Mutating a two-helix minibinder against a NadR/Ttd14 AAA domain

A tyrosine, set among glutamates, aspartates and several hydrophobic side chains, marks the surface we are studying. It belongs to the target, a NadR/Ttd14 AAA domain-containing protein from Chlamydiia. Every structure and binding outcome here is computed, not measured.

The target sequence is: MRIAVSGTHHSGKSTLVEALEKELKGYVAMDEPYFLLEQEGYIFSDPPVVADFEEQFWYCLDLIEESGPNVLLDRCPLDFLAYAMVISKKVDVVSWIEEMEEALAFLDLIVFLPIESPDRISVPSSENEKFRKKANEKMEELILDDSLGILGKIKVLEVEGDLESRVRLVRLGMES

The starting binder, 64 residues long, is: MTREEARIAWPAALLRGKQLRRELDAAIAAGSSGEIIGDLQRRLQRAIAFRIQYFANKRERRRQ

Here is the predicted structure of the unmutated complex.
Amino acid sequence: MRIAVSGTHHSGKSTLVEALEKELKGYVAMDEPYFLLEQEGYIFSDPPVVADFEEQFWYCLDLIEESGPNVLLDRCPLDFLAYAMVISKKVDVVSWIEEMEEALAFLDLIVFLPIESPDRISVPSSENEKFRKKANEKMEELILDDSLGILGKIKVLEVEGDLESRVRLVRLGMES
Amino acid sequence: MTREEARIAWPAALLRGKQLRRELDAAIAAGSSGEIIGDLQRRLQRAIAFRIQYFANKRERRRQ
Repeated sequence: MRIAVSGTHHSGKSTLVEALEKELKGYVAMDEPYFLLEQEGYIFSDPPVVADFEEQFWYCLDLIEESGPNVLLDRCPLDFLAYAMVISKKVDVVSWIEEMEEALAFLDLIVFLPIESPDRISVPSSENEKFRKKANEKMEELILDDSLGILGKIKVLEVEGDLESRVRLVRLGMES
Repeated sequence: MTREEARIAWPAALLRGKQLRRELDAAIAAGSSGEIIGDLQRRLQRAIAFRIQYFANKRERRRQ
């Protein structure tokens, strides 16, 4: 299978990807587009701009299209669309949908990690925390709700709990 | 290099780059000699350069 693991930054996504690579025999995990672009000398803006998410989006499409079967992808193209839509209302969503259509046809499963909901007292929101929350909400709309109607036959799993529980949920979801 | 030859070589080159990075990180953590670290860095840089050229060629083909 070709599996994408989706979620905001700091969602535990990379930890789950590493655990799945270790547990799933014959699977190889790809590095996330951010890391690969950084290795190549790409300079990310702080704060991020739409162009930075476009670069990651294009890289993600290339990784999906050029990877083989039995691959774990760290991010899916909808992650970057979600981030871009949060920071700009001028994103040409129709164009991004058109560009990802071929790559999405290769995906079998999207595993989504929501923001953790701790039972402890929340600290006041910062601008970065508001951005992360908005990005998570947009990813839920695009991925869990399939709000653009583009996921087709791709299976979607929301995973929660500790690492062992999330790995177990993914394995069960791969079997059904 | 032809498109088909590049496509066949890509999965091996990506996996080698990832393995070299893991080896480099381990060598740094272990305090390996500068010679060992330098050799791994050069091998990793060559793997990264191949990846850059591969995707540049793929994107050029897409525009045609």

The starting binder has no reliably predicted position on the target. Each variant makes one mutation in the best design so far and is compared with that design.

Q: Is predicted binding increased, decreased or unchanged by mutating the binder's Arg62 to Trp?

A: Decreased. A positive charge in the second helix gives way to a bulky aromatic ring. Neither version docks convincingly, so contacts cannot explain the loss.

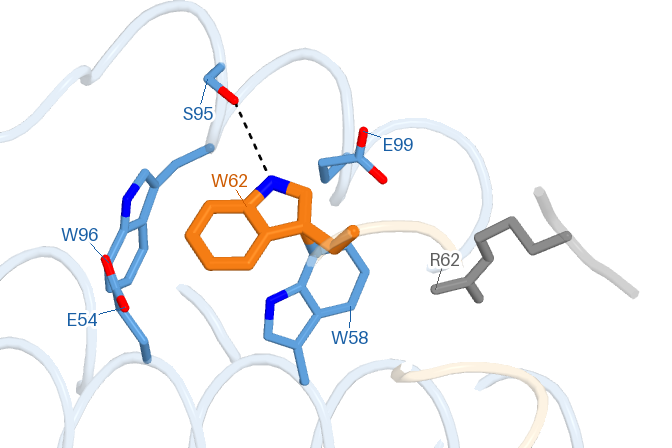
Arg62 to Trp, with the old binder laid onto the new pose, the old side chain gray, the new one orange, and target residues Glu54, Trp58, Ser95, Trp96 and Glu99 blue. Here and below, any dashes link polar atoms that lie close in one sampled model; the text goes by what most predictions agree on, which may be fewer bonds.

Q: Does Arg51 to Trp, also in the binder's second helix, do anything to binding at all?

A: Yes, it is predicted to weaken it. The binder's placement is uncertain with either residue, which leaves the cause open.

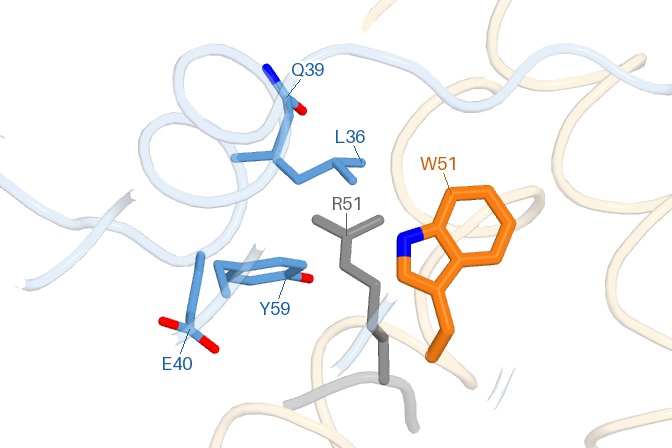
Arg51 to Trp, with target residues Leu36, Gln39, Glu40 and Tyr59.

Q: What is Lys58 to Asn likely to do to binding?

A: Likely nothing, by the prediction. A long, positive side chain in the second helix becomes short and neutral, and the binder still finds no definite seat. Lysine stays.

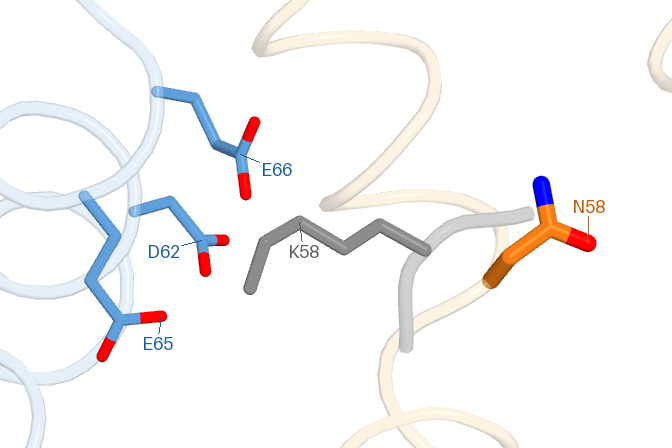
Lys58 to Asn, with target residues Asp62, Glu65 and Glu66.

Q: Should the Ile48 to Leu variant bind worse than the best design so far?

A: Yes, it is expected to bind worse. The mutation merely moves a side-chain branch one carbon away from the backbone of the second helix. There are no dependable contacts, before or after, to say why that matters.

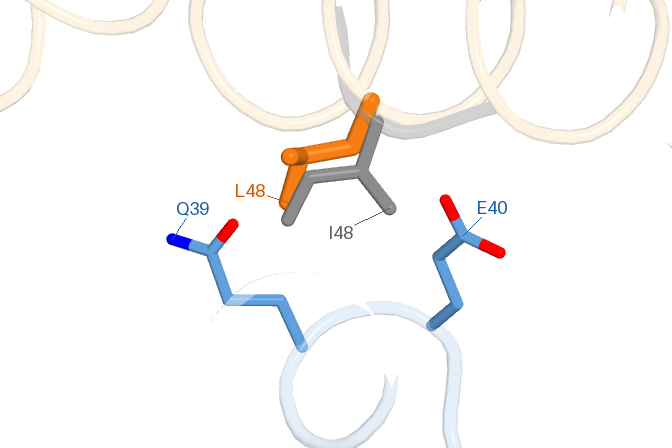
Ile48 to Leu, with target residues Gln39 and Glu40.

Q: Is the Lys18 to Glu variant, altered in the first helix, a stronger binder?

A: No, it is predicted to bind about as well, although it does take up a definite position. The new glutamate rests against the target's Met30 and hydrogen-bonds to the backbone of Asp31. It also brings its negative charge close to that of Asp31, which may cancel the benefit. The starting design stands.

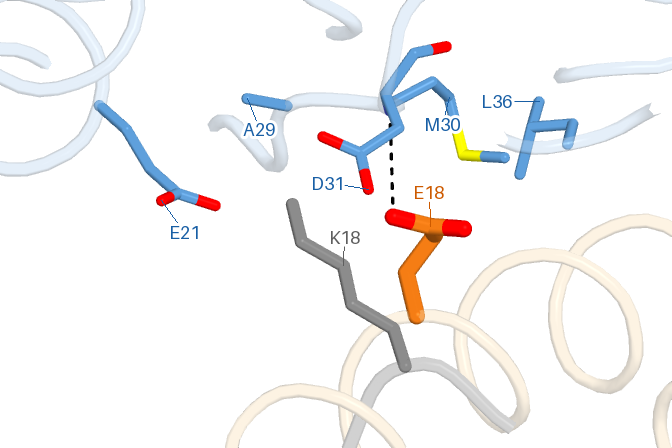
Lys18 to Glu, with target residues Glu21, Ala29, Met30, Asp31 and Leu36.

Q: Would the Arg21 to Gln variant be a stronger or a weaker candidate for binding the target?

A: Stronger, the prediction suggests. The arginine version has no settled position, whereas glutamine at this first-helix site lies against the target's Phe35 and hydrogen-bonds to its Gln39. A shorter, neutral amide may fit better here, since it can both donate and accept hydrogen bonds. Gln21 is carried forward.

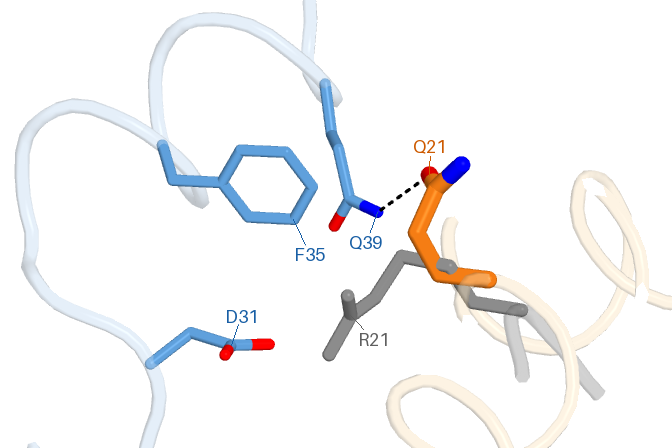
Arg21 to Gln, with target residues Asp31, Phe35 and Gln39.

Q: How would you classify binding after Ile48 to Pro: increased, decreased or unchanged?

A: Decreased, and the predicted drop is large. The binder's Ile48 leans on the target's Gln39 and Glu40, and with proline the binder loses its defined placement. Proline lacks the backbone hydrogen that a helix uses for bonding, so it probably distorts the second helix.

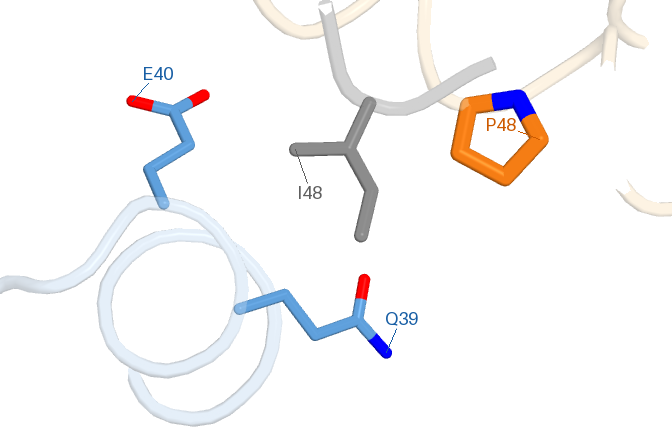
Ile48 to Pro, with target residues Gln39 and Glu40.

Q: Does Pro11 to Val make any difference to binding?

A: Yes, it strengthens predicted binding. Pro11, in the first helix, makes no lasting contact, while valine touches the target's Ser67. Nearby, the binder's Arg7 gains a hydrogen bond to the backbone of target Glu66, and its Trp10 settles against target Leu63, though its Phe55 loses touch with both of those residues. Removing proline may let the first helix form more regularly along the target. Val11 is kept.

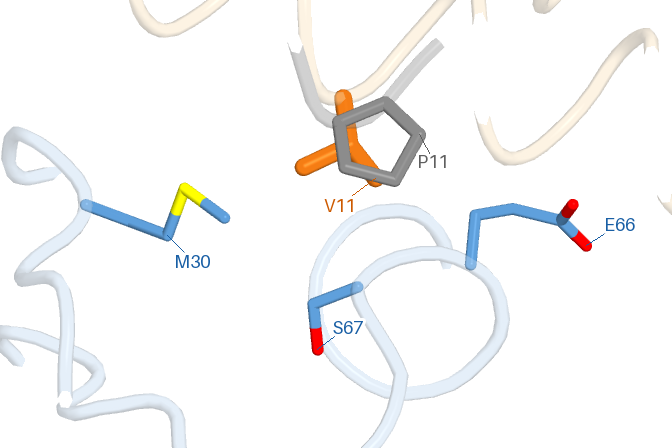
Pro11 to Val, with target residues Met30, Glu66 and Ser67.

Q: What is Arg16 to Asp likely to do to binding?

A: Likely enhance it, as modelled. Neither residue at this first-helix position is in steady touch with the target, so contacts do not explain the gain. One possibility is that the charge reversal eases repulsion within this arginine-rich binder. Asp16 joins Val11 and Gln21 in the best design so far.

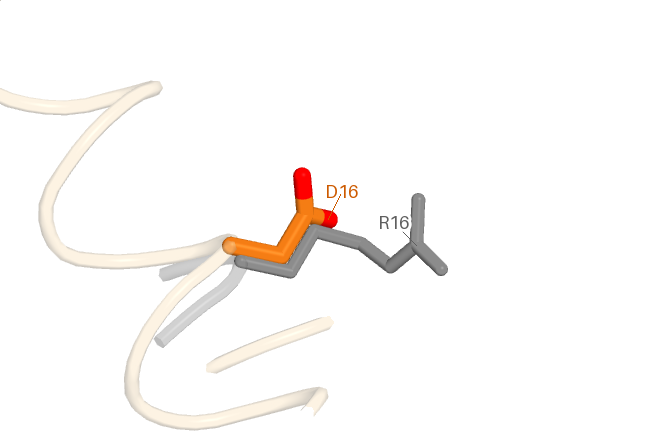
Arg16 to Asp, with no target residue near enough to be drawn.

Q: Should we expect the Lys18 to Tyr variant to bind worse than the best design so far?

A: Yes, far worse in the prediction. The binder's Lys18 now forms a salt bridge with the target's Glu21, hydrogen-bonds to the backbone of Ala29 and lies against Asp31. With tyrosine, no clear docking remains. A rigid, neutral ring probably cannot stand in for a flexible, charged chain. Glutamate, also flexible and charged, is tolerated here, but in the starting design, which has no settled interface to lose.

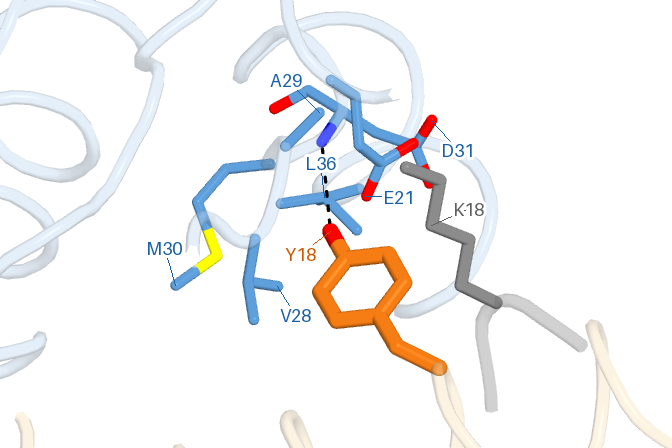
Lys18 to Tyr, with target residues Glu21, Val28, Ala29, Met30, Asp31 and Leu36.

Q: Is the Arg51 to Tyr variant a stronger binder?

A: No, it is predicted to be much weaker. The binder's Arg51 forms a salt bridge with the target's Glu40, hydrogen-bonds to Gln39, Tyr59 and the backbone of Leu36, and nestles against Leu36 and Glu40. The tyrosine variant cannot be placed reliably, presumably because one uncharged hydroxyl cannot sustain that network.

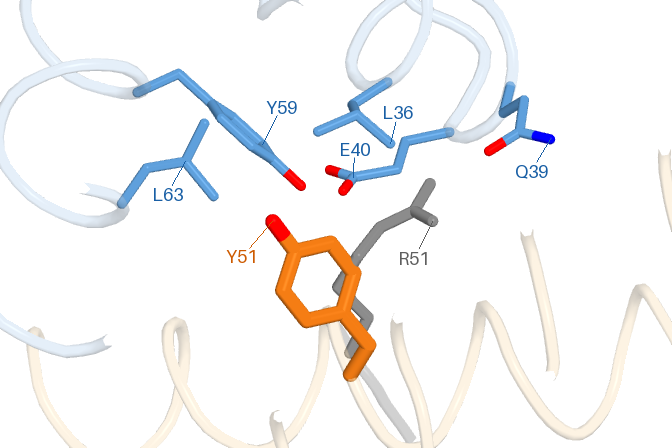
Arg51 to Tyr, with the variant laid onto the earlier design's pose and target residues Leu36, Gln39, Glu40, Tyr59 and Leu63 drawn.

Q: Would Arg51 to Ile make a stronger or a weaker candidate?

A: Much weaker, it seems from the prediction. Isoleucine offers a hydrophobic surface but none of arginine's polar bonds to the target's Leu36, Gln39, Glu40 and Tyr59, and the docking again becomes uncertain. Hydrophobic packing alone appears insufficient here.

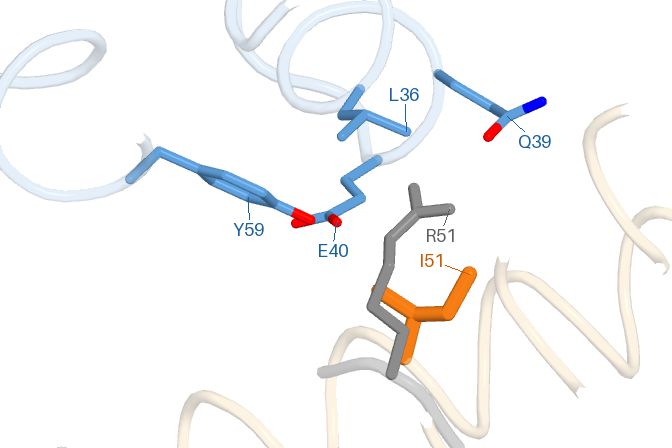
Arg51 to Ile, with target residues Leu36, Gln39, Glu40 and Tyr59.

Q: Does Val11 to Gln leave binding increased, decreased or unchanged?

A: Essentially unchanged, as computed. Valine sits against the target's Ser67, while glutamine hydrogen-bonds to that residue's backbone and reaches Met30. That such different side chains do equally well suggests the earlier gain comes mainly from removing proline. Val11 stays.

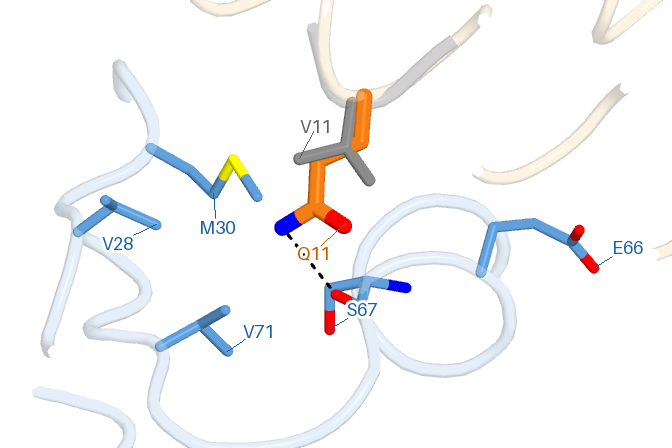
Val11 to Gln, with target residues Val28, Met30, Glu66, Ser67 and Val71.

Q: Does Arg51 to Lys do anything to binding at all?

A: Yes, it greatly weakens predicted binding. Lysine keeps the charge that could pair with the target's Glu40, yet the binder no longer holds a definite position. Arginine's flat guanidinium group reaches farther and spreads its hydrogen bonds across several partners. A need for that geometry would also fit the losses with tryptophan, tyrosine and isoleucine.

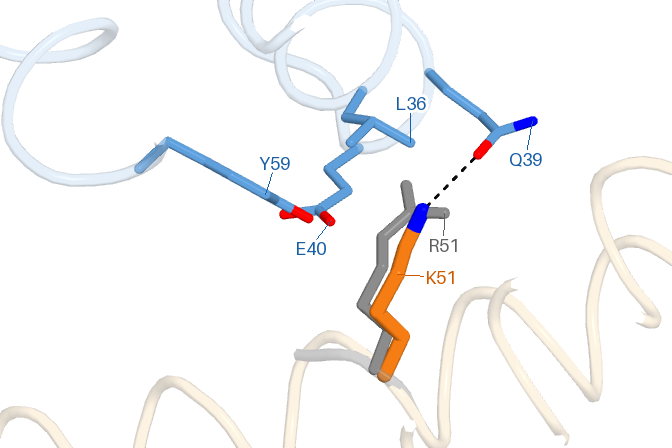
Arg51 to Lys, with target residues Leu36, Gln39, Glu40 and Tyr59.

Q: What is Phe55 to Leu, in the second helix, likely to do to binding?

A: Likely enhance it, and by a large predicted margin. Both side chains press against the target's Tyr59 and Asp62, so the contact changes lie elsewhere. The binder's Leu14 now meets target Leu36, while its Arg51 gives up packing against Leu36 and its hydrogen bond to Tyr59. The smaller leucine may allow the two helices to seat more comfortably. Leu55 is carried forward.

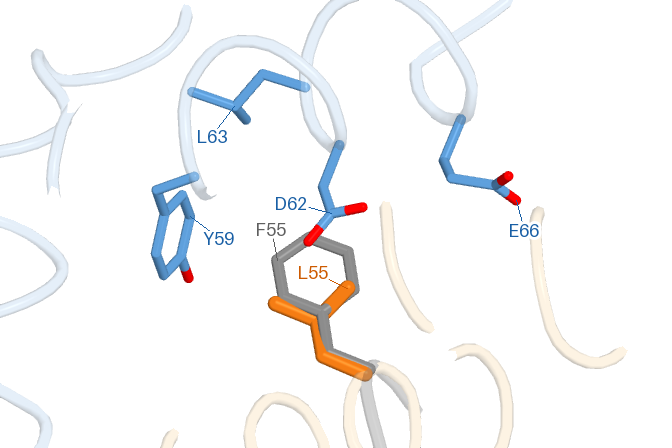
Phe55 to Leu, with target residues Tyr59, Asp62, Leu63 and Glu66.

Q: Should the Trp10 to His variant bind worse than the best design so far?

A: Yes, it is expected to bind far worse. Trp10, in the first helix, lies against the target's Leu63 and Glu66, and the histidine variant has no trustworthy placement. Its smaller, more polar ring probably covers too little of that patch.

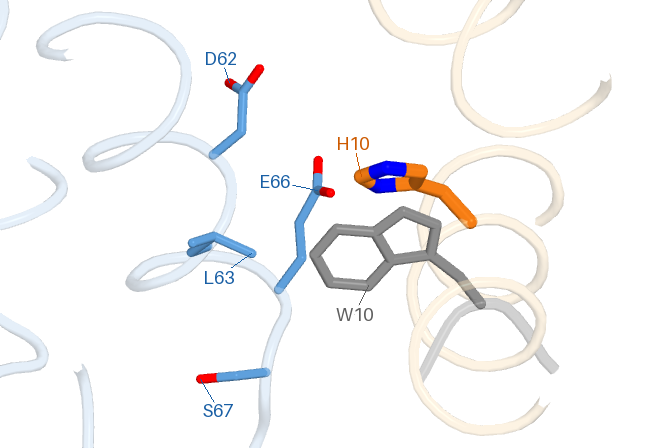
Trp10 to His, with target residues Asp62, Leu63, Glu66 and Ser67.

Q: Is the Arg7 to Phe variant a stronger binder?

A: No, it is modelled as a far weaker one. Arg7, early in the first helix, runs alongside the target's Glu66 and hydrogen-bonds to its backbone. Phenylalanine offers neither a side-chain donor nor a positive charge to this acidic region, which may be why the binder's position becomes uncertain.

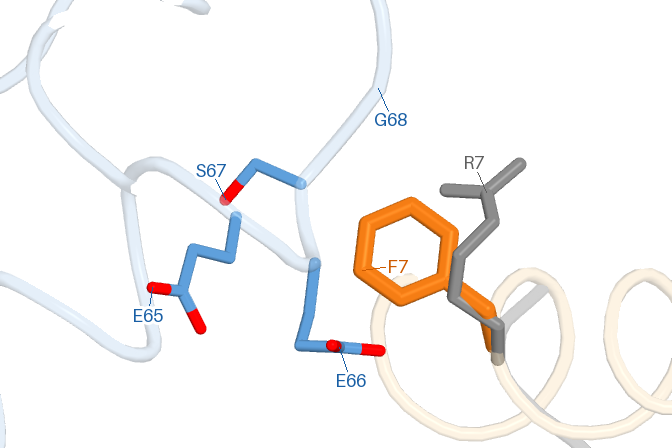
Arg7 to Phe, with the variant laid onto the earlier design's pose and target residues Glu65, Glu66, Ser67 and Gly68 drawn.

Q: Would the Ile48 to Val variant be a stronger or a weaker candidate?

A: Neither; its predicted binding seems equivalent. Valine touches the target's Gln39 and Glu40 just as isoleucine does. Both branch right next to the backbone, unlike leucine and proline, so that shape may matter more than the extra carbon. Ile48 stays.

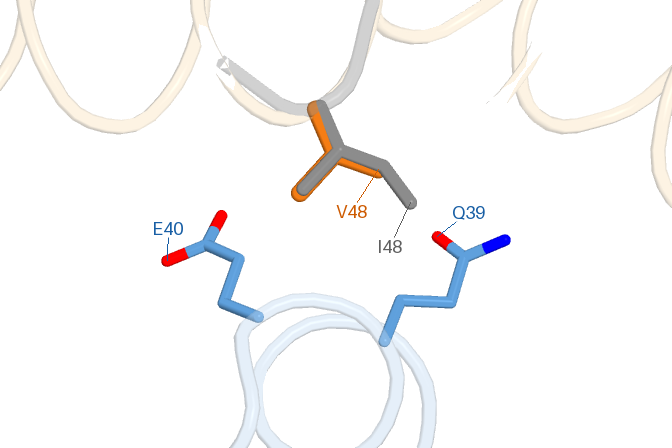
Ile48 to Val, with target residues Gln39 and Glu40.

The best design overall combines Pro11 to Val, Arg16 to Asp, Arg21 to Gln and Phe55 to Leu. It is predicted to bind far better than the start, through a confidently modelled interface.

Its sequence is: MTREEARIAWVAALLDGKQLQRELDAAIAAGSSGEIIGDLQRRLQRAIAFRIQYLANKRERRRQ

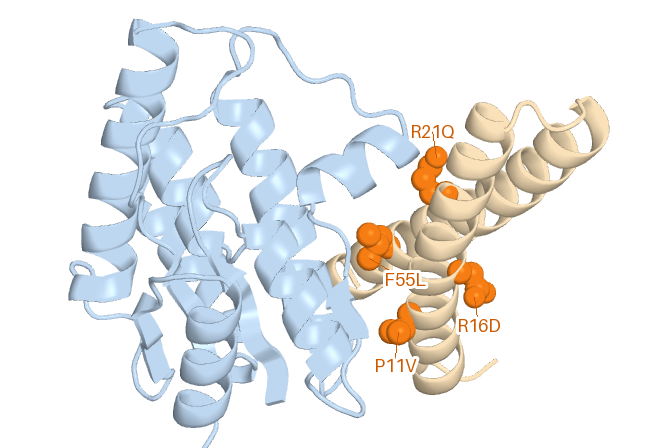
The whole final complex, with the target pale blue, the binder pale orange and the side chains that differ from the start shown as orange spheres.

For this target, the predictions favor positive side chains placed precisely against an acidic surface. Binder position 51 calls for arginine, which engages the target's Glu40, Gln39 and Leu36 backbone. Arginine is also favored at position 7, beside target Glu66, and lysine at position 18, opposite target Glu21. The binder's Lys58 forms salt bridges with target Asp62, Glu65 and Glu66, and its Arg62 with Glu65, though neither position is varied once the interface has settled.

Among these charges, the predictions favor well-sized neutral side chains: tryptophan at binder position 10 over target Leu63, leucine at 55 against target Tyr59, isoleucine or valine at 48, and glutamine at 21 beside target Phe35 and Gln39. The binder's Leu14 and Leu15, both untested, together cover the target's hydrophobic Val28, Met30 and Leu36. Binder position 11 accepts valine or glutamine, and aspartate is preferred to arginine at 16, away from the interface. The predictions argue against proline at 11 or 48, leucine at 48, histidine at 10, aromatic rings in place of the interface's positive residues, and even a charge-preserving lysine at 51.